Scientist: The target is a DUF2634 domain-containing protein from Apilactobacillus, possibly one domain of it: MKDIKLTKDGDISFTNGQIDMVDGIDQLSQNISVALSTPKGSFLDYKDYGLNMDFVINGFDREAGLVAIRECILSVGRVTAVNNLRCELDQEHGIATFFFSVNSTIGNFDEEQEVAINAFN

The starting design is a 77-residue minibinder: MDLEDLKAEIKKLIPSIIAERESSYPDSDPQDYMGLAYALQMILNLIDSSPSGDFKELKKKERELKALLQAIGILRQ

How does it sit?

Colleague: The structures and binding effects here are computed predictions, not experimental results. Helix 2 makes most of the contacts: binder Met34, Ala37 and Gln41 lie against target Phe43, while the backbone of binder Gly35 and Leu36 hydrogen-bonds to target Asp3. Helix 3 covers a hydrophobic patch of target Ile4, Ile12, Phe14 and Ile19, and helix 1 reaches target Tyr46.

Scientist: With that as the parent sequence, what does the binder mutant I14H/R21Q/L36F do?

Colleague: Predicted binding is weaker. Binder Leu36 rests on target Ile4, where a phenyl ring may fit poorly, while the two helix 1 positions have little contact. The mutant has no reliable placement, so that is only an inference.

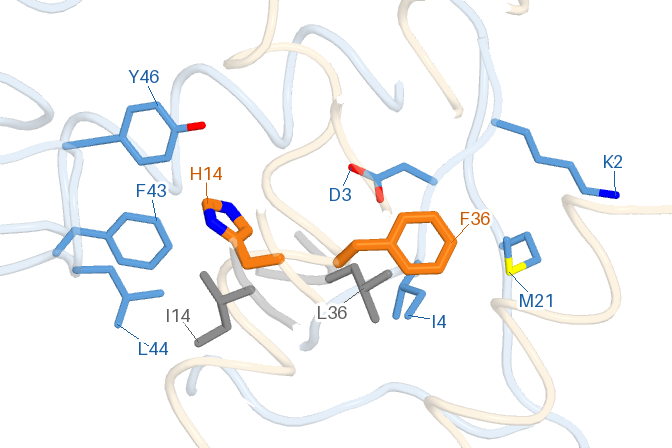
L36F and I14H near target Ile4 and Phe43, with old side chains gray, new ones orange and target residues blue. In every panel, a dashed line is a polar contact in that particular model; the text goes by what most predictions agree on, which may be fewer bonds.

Scientist: What about D29K/G35A/A71G?

Colleague: The modelled interface deteriorates, leaving no dependable structure. The changes reverse a loop charge, add a methyl beside target Asp3 and put glycine in helix 3. Glycine may loosen that helix, but the effects cannot be separated.

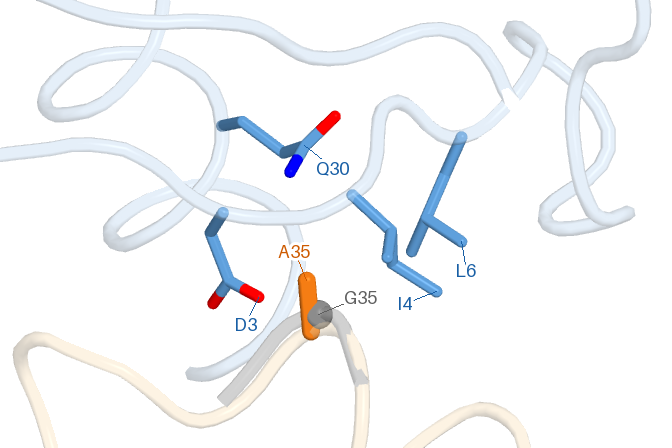
G35A beside target Asp3 and Gln30.

Scientist: And I14Y/Y38F/E64K?

Colleague: It is predicted to bind more weakly. Binder Tyr38, against target Val34, loses its hydroxyl, and binder Glu64, against target Ile12 and Phe14, reverses charge. Either could matter, but the new contacts are uncertain.

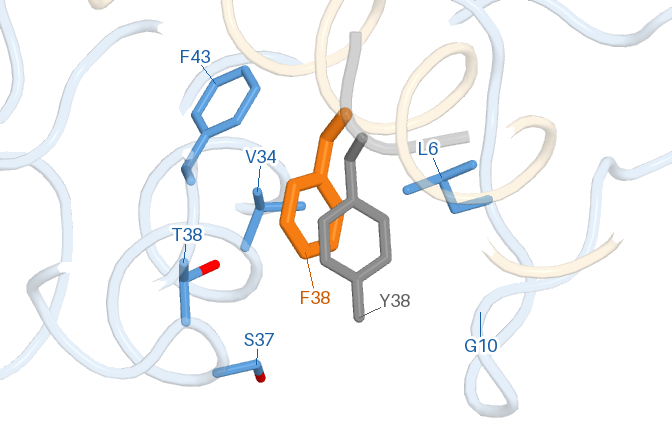
Y38F near target Val34 and Thr38.

Scientist: How does Q31L/G35N/E64N fare?

Colleague: It is predicted to destabilize the complex, with no clear docking. Leucine replaces an amide against target Tyr49, and asparagine at binder position 35 may crowd the helix's close approach to target Asp3.

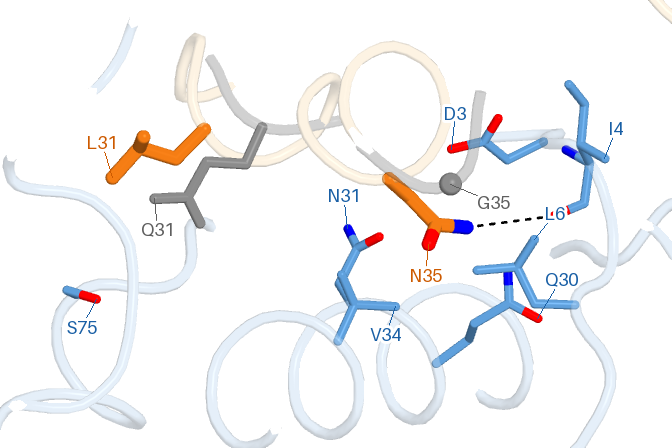
G35N and Q31L with target Asp3, Gln30 and Asn31.

Scientist: What happens with I18K/M34A/L75V?

Colleague: Predicted binding weakens. Binder Ile18 becomes charged beside target Tyr46, and the side chains reaching target Phe43, Tyr49 and Lys2 shorten. Lost hydrophobic cover is plausible, though the mutant's position is unresolved.

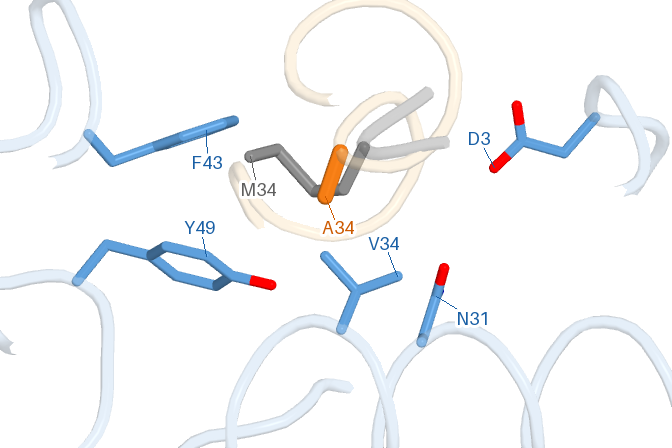
M34A near target Phe43 and Tyr49.

Scientist: And with E22M/M34L/Y38D?

Colleague: These changes are predicted to diminish binding. No trustworthy arrangement emerges, but trading an aromatic ring for a carboxylate beside nonpolar target Val34 is probably costly.

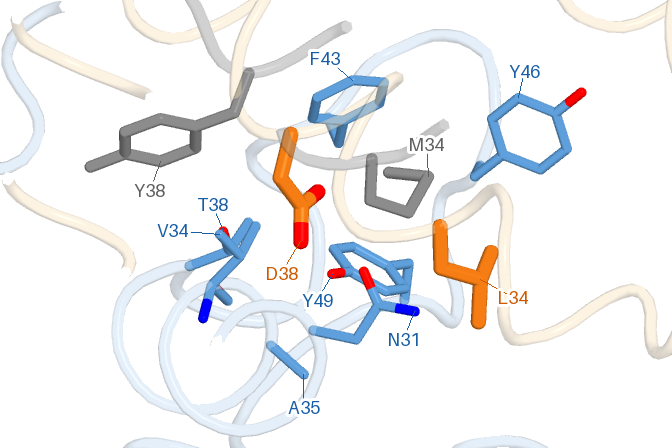
M34L and Y38D, overlaid on the parent's pose, near target Val34 and Phe43.

Scientist: What does I18V/D32R/M34I give?

Colleague: Weaker predicted binding, without a settled orientation. Binder Asp32 forms a salt bridge with target Arg78, so arginine there may turn attraction into repulsion.

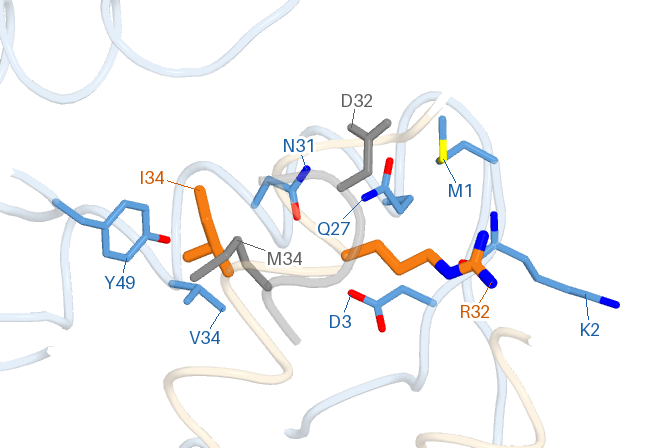
D32R and M34I, overlaid on the parent's pose, near target Met1, Gln27 and Tyr49.

Scientist: And A19S/D29E/D32L?

Colleague: This mutant is also predicted to bind more weakly and cannot be placed reliably. Binder positions 19 and 29 only graze the target, so suspicion falls on leucine, which cannot keep that salt bridge.

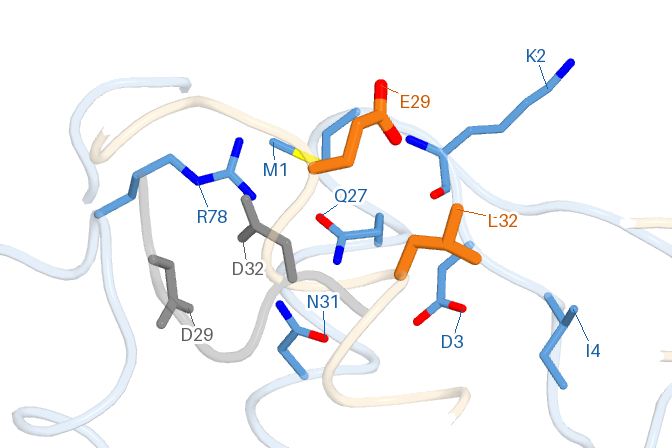
D32L and D29E, overlaid on the parent's pose, near target Gln27 and Arg78.

Scientist: What about P30F/Y33H/I74E?

Colleague: Predicted binding is stronger, and this becomes the parent sequence. Where proline had no lasting contact, binder Phe30 meets target Met1 and Gly77. Binder His33 hydrogen-bonds to the backbone of target Lys2 and leans on target Asp3, both of which tyrosine only brushed. Binder Glu74 stays marginal, while helix 1 gains contacts with target Leu44, Asp45 and Tyr46. The two new rings plausibly help, though neither is tested alone.

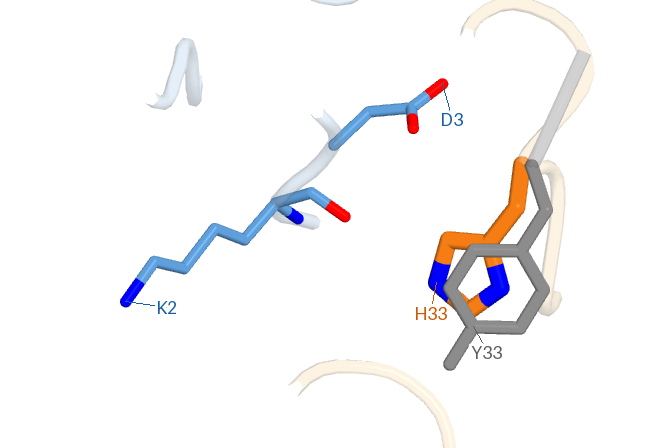
Y33H with target Lys2 and Asp3.

Scientist: How does A67V/L68I/L75S compare?

Colleague: The modelled interface deteriorates. Binder Val67 keeps target Phe14, but binder Ile68 loses target Ile4, and binder Ser75 lets go of target Lys2 and Asp3. The binder shifts, perhaps because the leucines help seat helix 3.

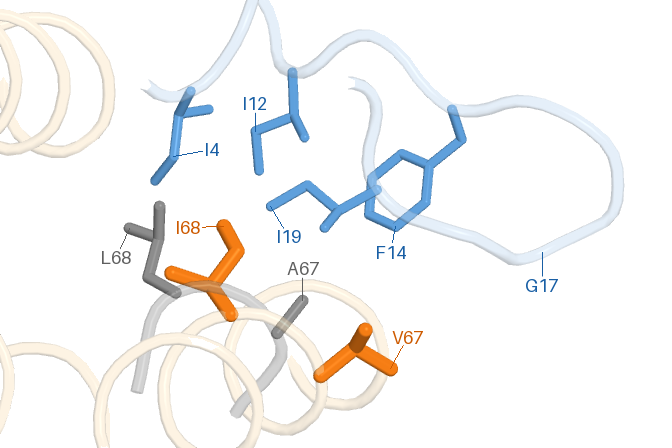
L68I and A67V among target Ile4, Ile12, Phe14 and Ile19.

Scientist: And M34F/G35L/R63Q?

Colleague: Predicted binding is far weaker, and no convincing complex forms. Adjacent binder residues grow where helix 2 meets target Phe43, Tyr49 and Asp3, which suggests crowding.

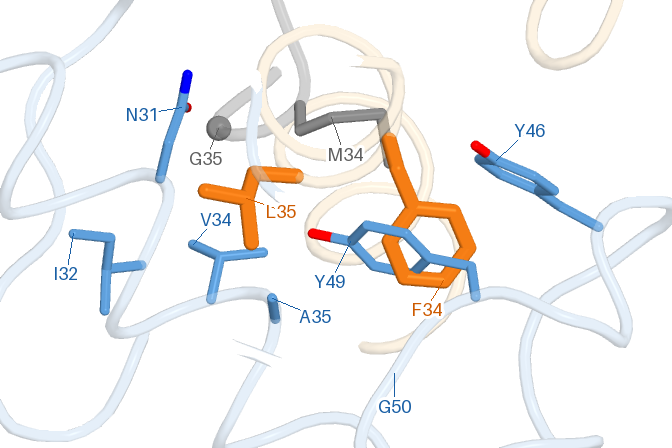
M34F and G35L, overlaid on the parent's pose, near target Asn31, Val34 and Tyr49.

Scientist: What does Q41S/M42P/A71V do?

Colleague: It is predicted to destabilize the complex severely, leaving its geometry uncertain. Binder Gln41 touches target Phe43 and hydrogen-bonds to the backbone of target Leu44. Serine may not reach, and the neighbouring proline probably disrupts helix 2.

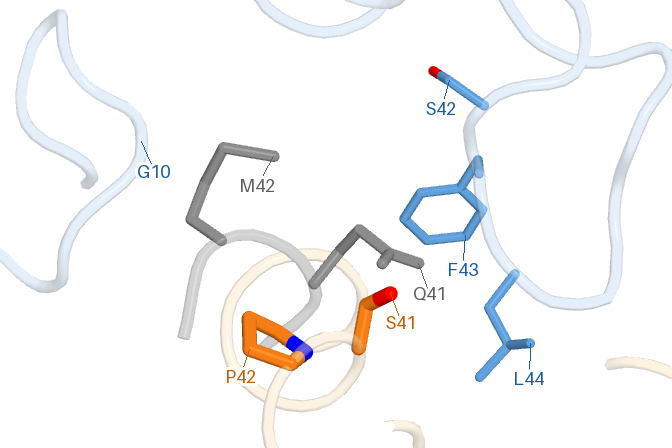
Q41S and M42P near target Gly10, Phe43 and Leu44.

Scientist: And A37N/L44Q/E64A?

Colleague: The modelled interface improves greatly, making this the parent sequence. The local contacts do not explain it: binder Asn37 has less contact with target Phe43, binder Gln44 has no steady partner, and binder Ala64 meets target Ile12 and Phe14 just as glutamate did. Removing a charge from that greasy patch may help. Elsewhere, binder Phe30 gains target Phe43 and Tyr46, while helix 1 loses some contacts.

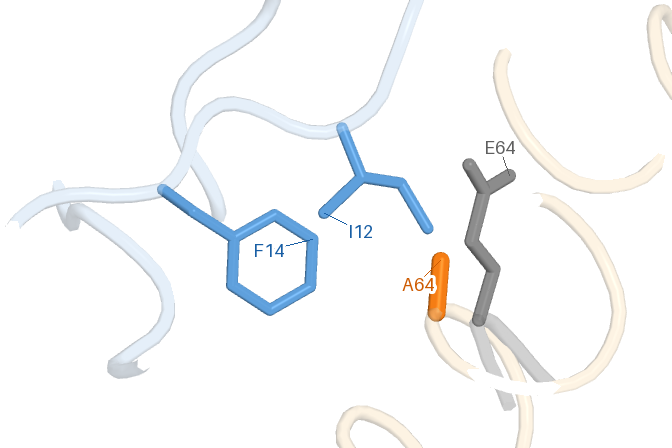
E64A beside target Ile12 and Phe14.

Scientist: What about M34I/Q41N/A71V?

Colleague: Predicted binding is about unchanged, so the parent sequence stays. Binder Ile34 trades target Phe43 for target Asn31, binder Asn41 still meets target Phe43, and binder Val71 reaches target Met21. Binder Gln31 gains hydrogen bonds while binder Leu36 loses target Ile4, so gains and losses may cancel.

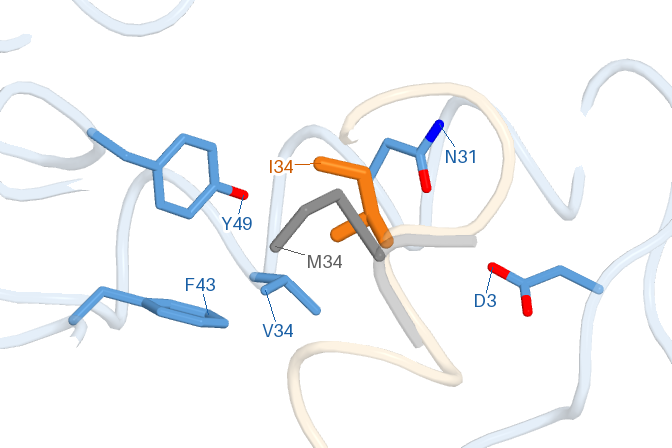
M34I among target Asn31, Val34, Phe43 and Tyr49.

Scientist: How does G35S/Y38S/L75S fare?

Colleague: It is predicted to bind much more weakly. Binder Ser35 adds a hydrogen bond to target Gln30, but binder Ser38 gives up the ring's packing against target Leu6 and Val34, and binder Ser75 loses target Asp3 and Met21. Losing two large side chains probably outweighs the gain.

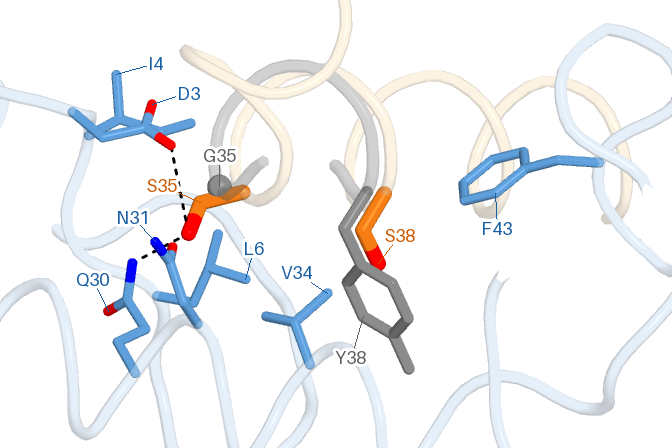
G35S and Y38S with target Leu6, Gln30 and Val34.

Scientist: And M34Y/N37M/Y38L?

Colleague: The modelled interface deteriorates sharply. Binder Tyr34 exchanges target Phe43 for target Asn31, binder Met37 picks up that phenylalanine, and binder Leu38 keeps target Leu6 and Val34. These contacts do not account for so large a loss.

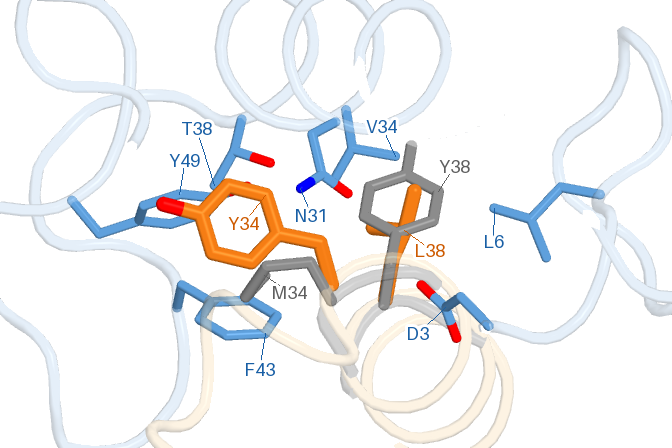
M34Y and Y38L near target Leu6, Val34 and Tyr49.

Scientist: What happens with G35A/K61T/L68A?

Colleague: The combination is predicted to boost binding and becomes the parent sequence. Binder Ala35 settles against target Gln30, binder Thr61 loses lysine's salt bridge to target Asp11, and binder Ala68 largely withdraws from target Ile4 and Ile19. The binder shifts, giving up helix 2's backbone hydrogen bonds to target Asp3. Binder Arg21 now forms a salt bridge with that aspartate and engages target Met1 and Lys2. The benefit may come from this reseating as a whole.

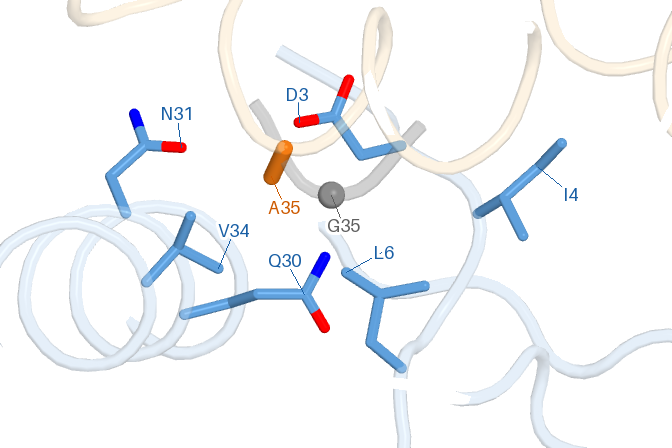
G35A with target Asp3, Leu6 and Gln30.

Scientist: And M34I/L36F/D54M?

Colleague: Predicted binding is much weaker, with no credible placement. Binder Met34 lies on target Phe43 and Tyr49, binder Leu36 skims target Asp3, and binder Asp54 sits in a loop without steady contact. M34I was tolerated in an earlier combination, so the bulky phenylalanine or the new seating may be responsible.

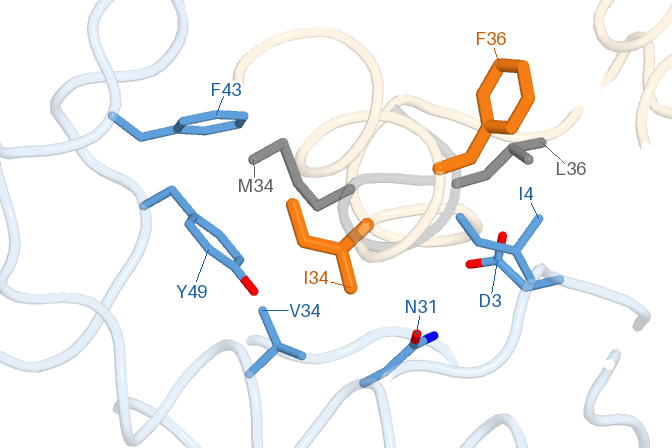
M34I and L36F near target Asp3, Phe43 and Tyr49.

Scientist: What about S28A/A35G/A71V?

Colleague: It is predicted to diminish binding greatly. Binder Ala28 hardly engages, and binder Gly35 lacks the methyl that rested on target Gln30. Binder Val71 meets target Met21 in place of target Ile4 and Ile19, and binder Met42 loses target Ile12. This seating seems to suit alanine at 35 and 71, though their effects are not separated.

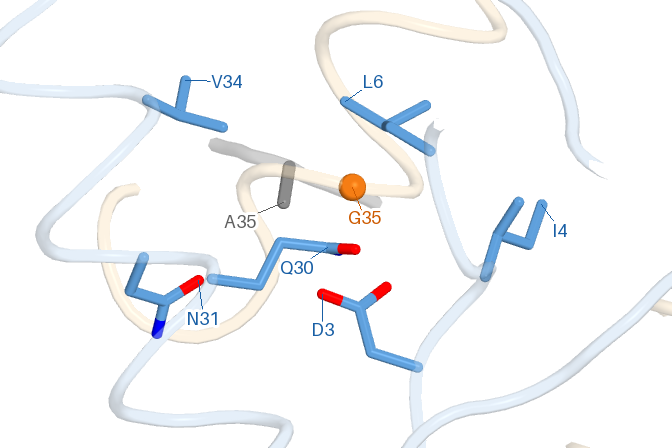
A35G near target Asp3, Gln30 and Asn31.

Scientist: Which design is best overall?

Colleague: The one carrying P30F/Y33H/I74E, A37N/L44Q/E64A and G35A/K61T/L68A, which is predicted to bind far more tightly than the start, with a confidently modelled interface: MDLEDLKAEIKKLIPSIIAERESSYPDSDFQDHMALNYALQMIQNLIDSSPSGDFKELKKTERALKAALQAIGELRQ

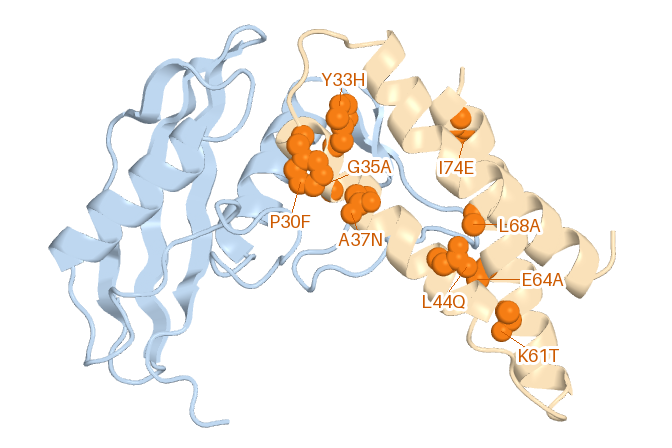
The whole final complex, with the target pale blue, the binder pale orange and side chains that differ from the start as orange spheres.

Scientist: So what does this target want from a binder?

Colleague: The predictions favor a largely hydrophobic face on helix 2: binder Phe30 and Met34 against the target's aromatic Phe43, Tyr46 and Tyr49, and binder Met42 and Ile43 against target Ile12. Tyrosine suits binder position 38, covering target Val34 and hydrogen-bonding to target Thr38. Small side chains suit the close approaches, with binder Ala35 at target Gln30 and binder Ala39, Ala67 and Ala71 over target Ile4 and Ile19, flanked by the longer binder Leu75. Polar binder Arg21, Asp32 and His33 gather around the target's N-terminus, with the arginine pairing with target Asp3.

The predictions disfavor bulk at binder position 35, aromatic rings at 34 or 36, proline within helix 2, replacing binder Asp32 or Tyr38, and shortening binder Leu75. Because every change comes with others, each of these preferences remains an inference.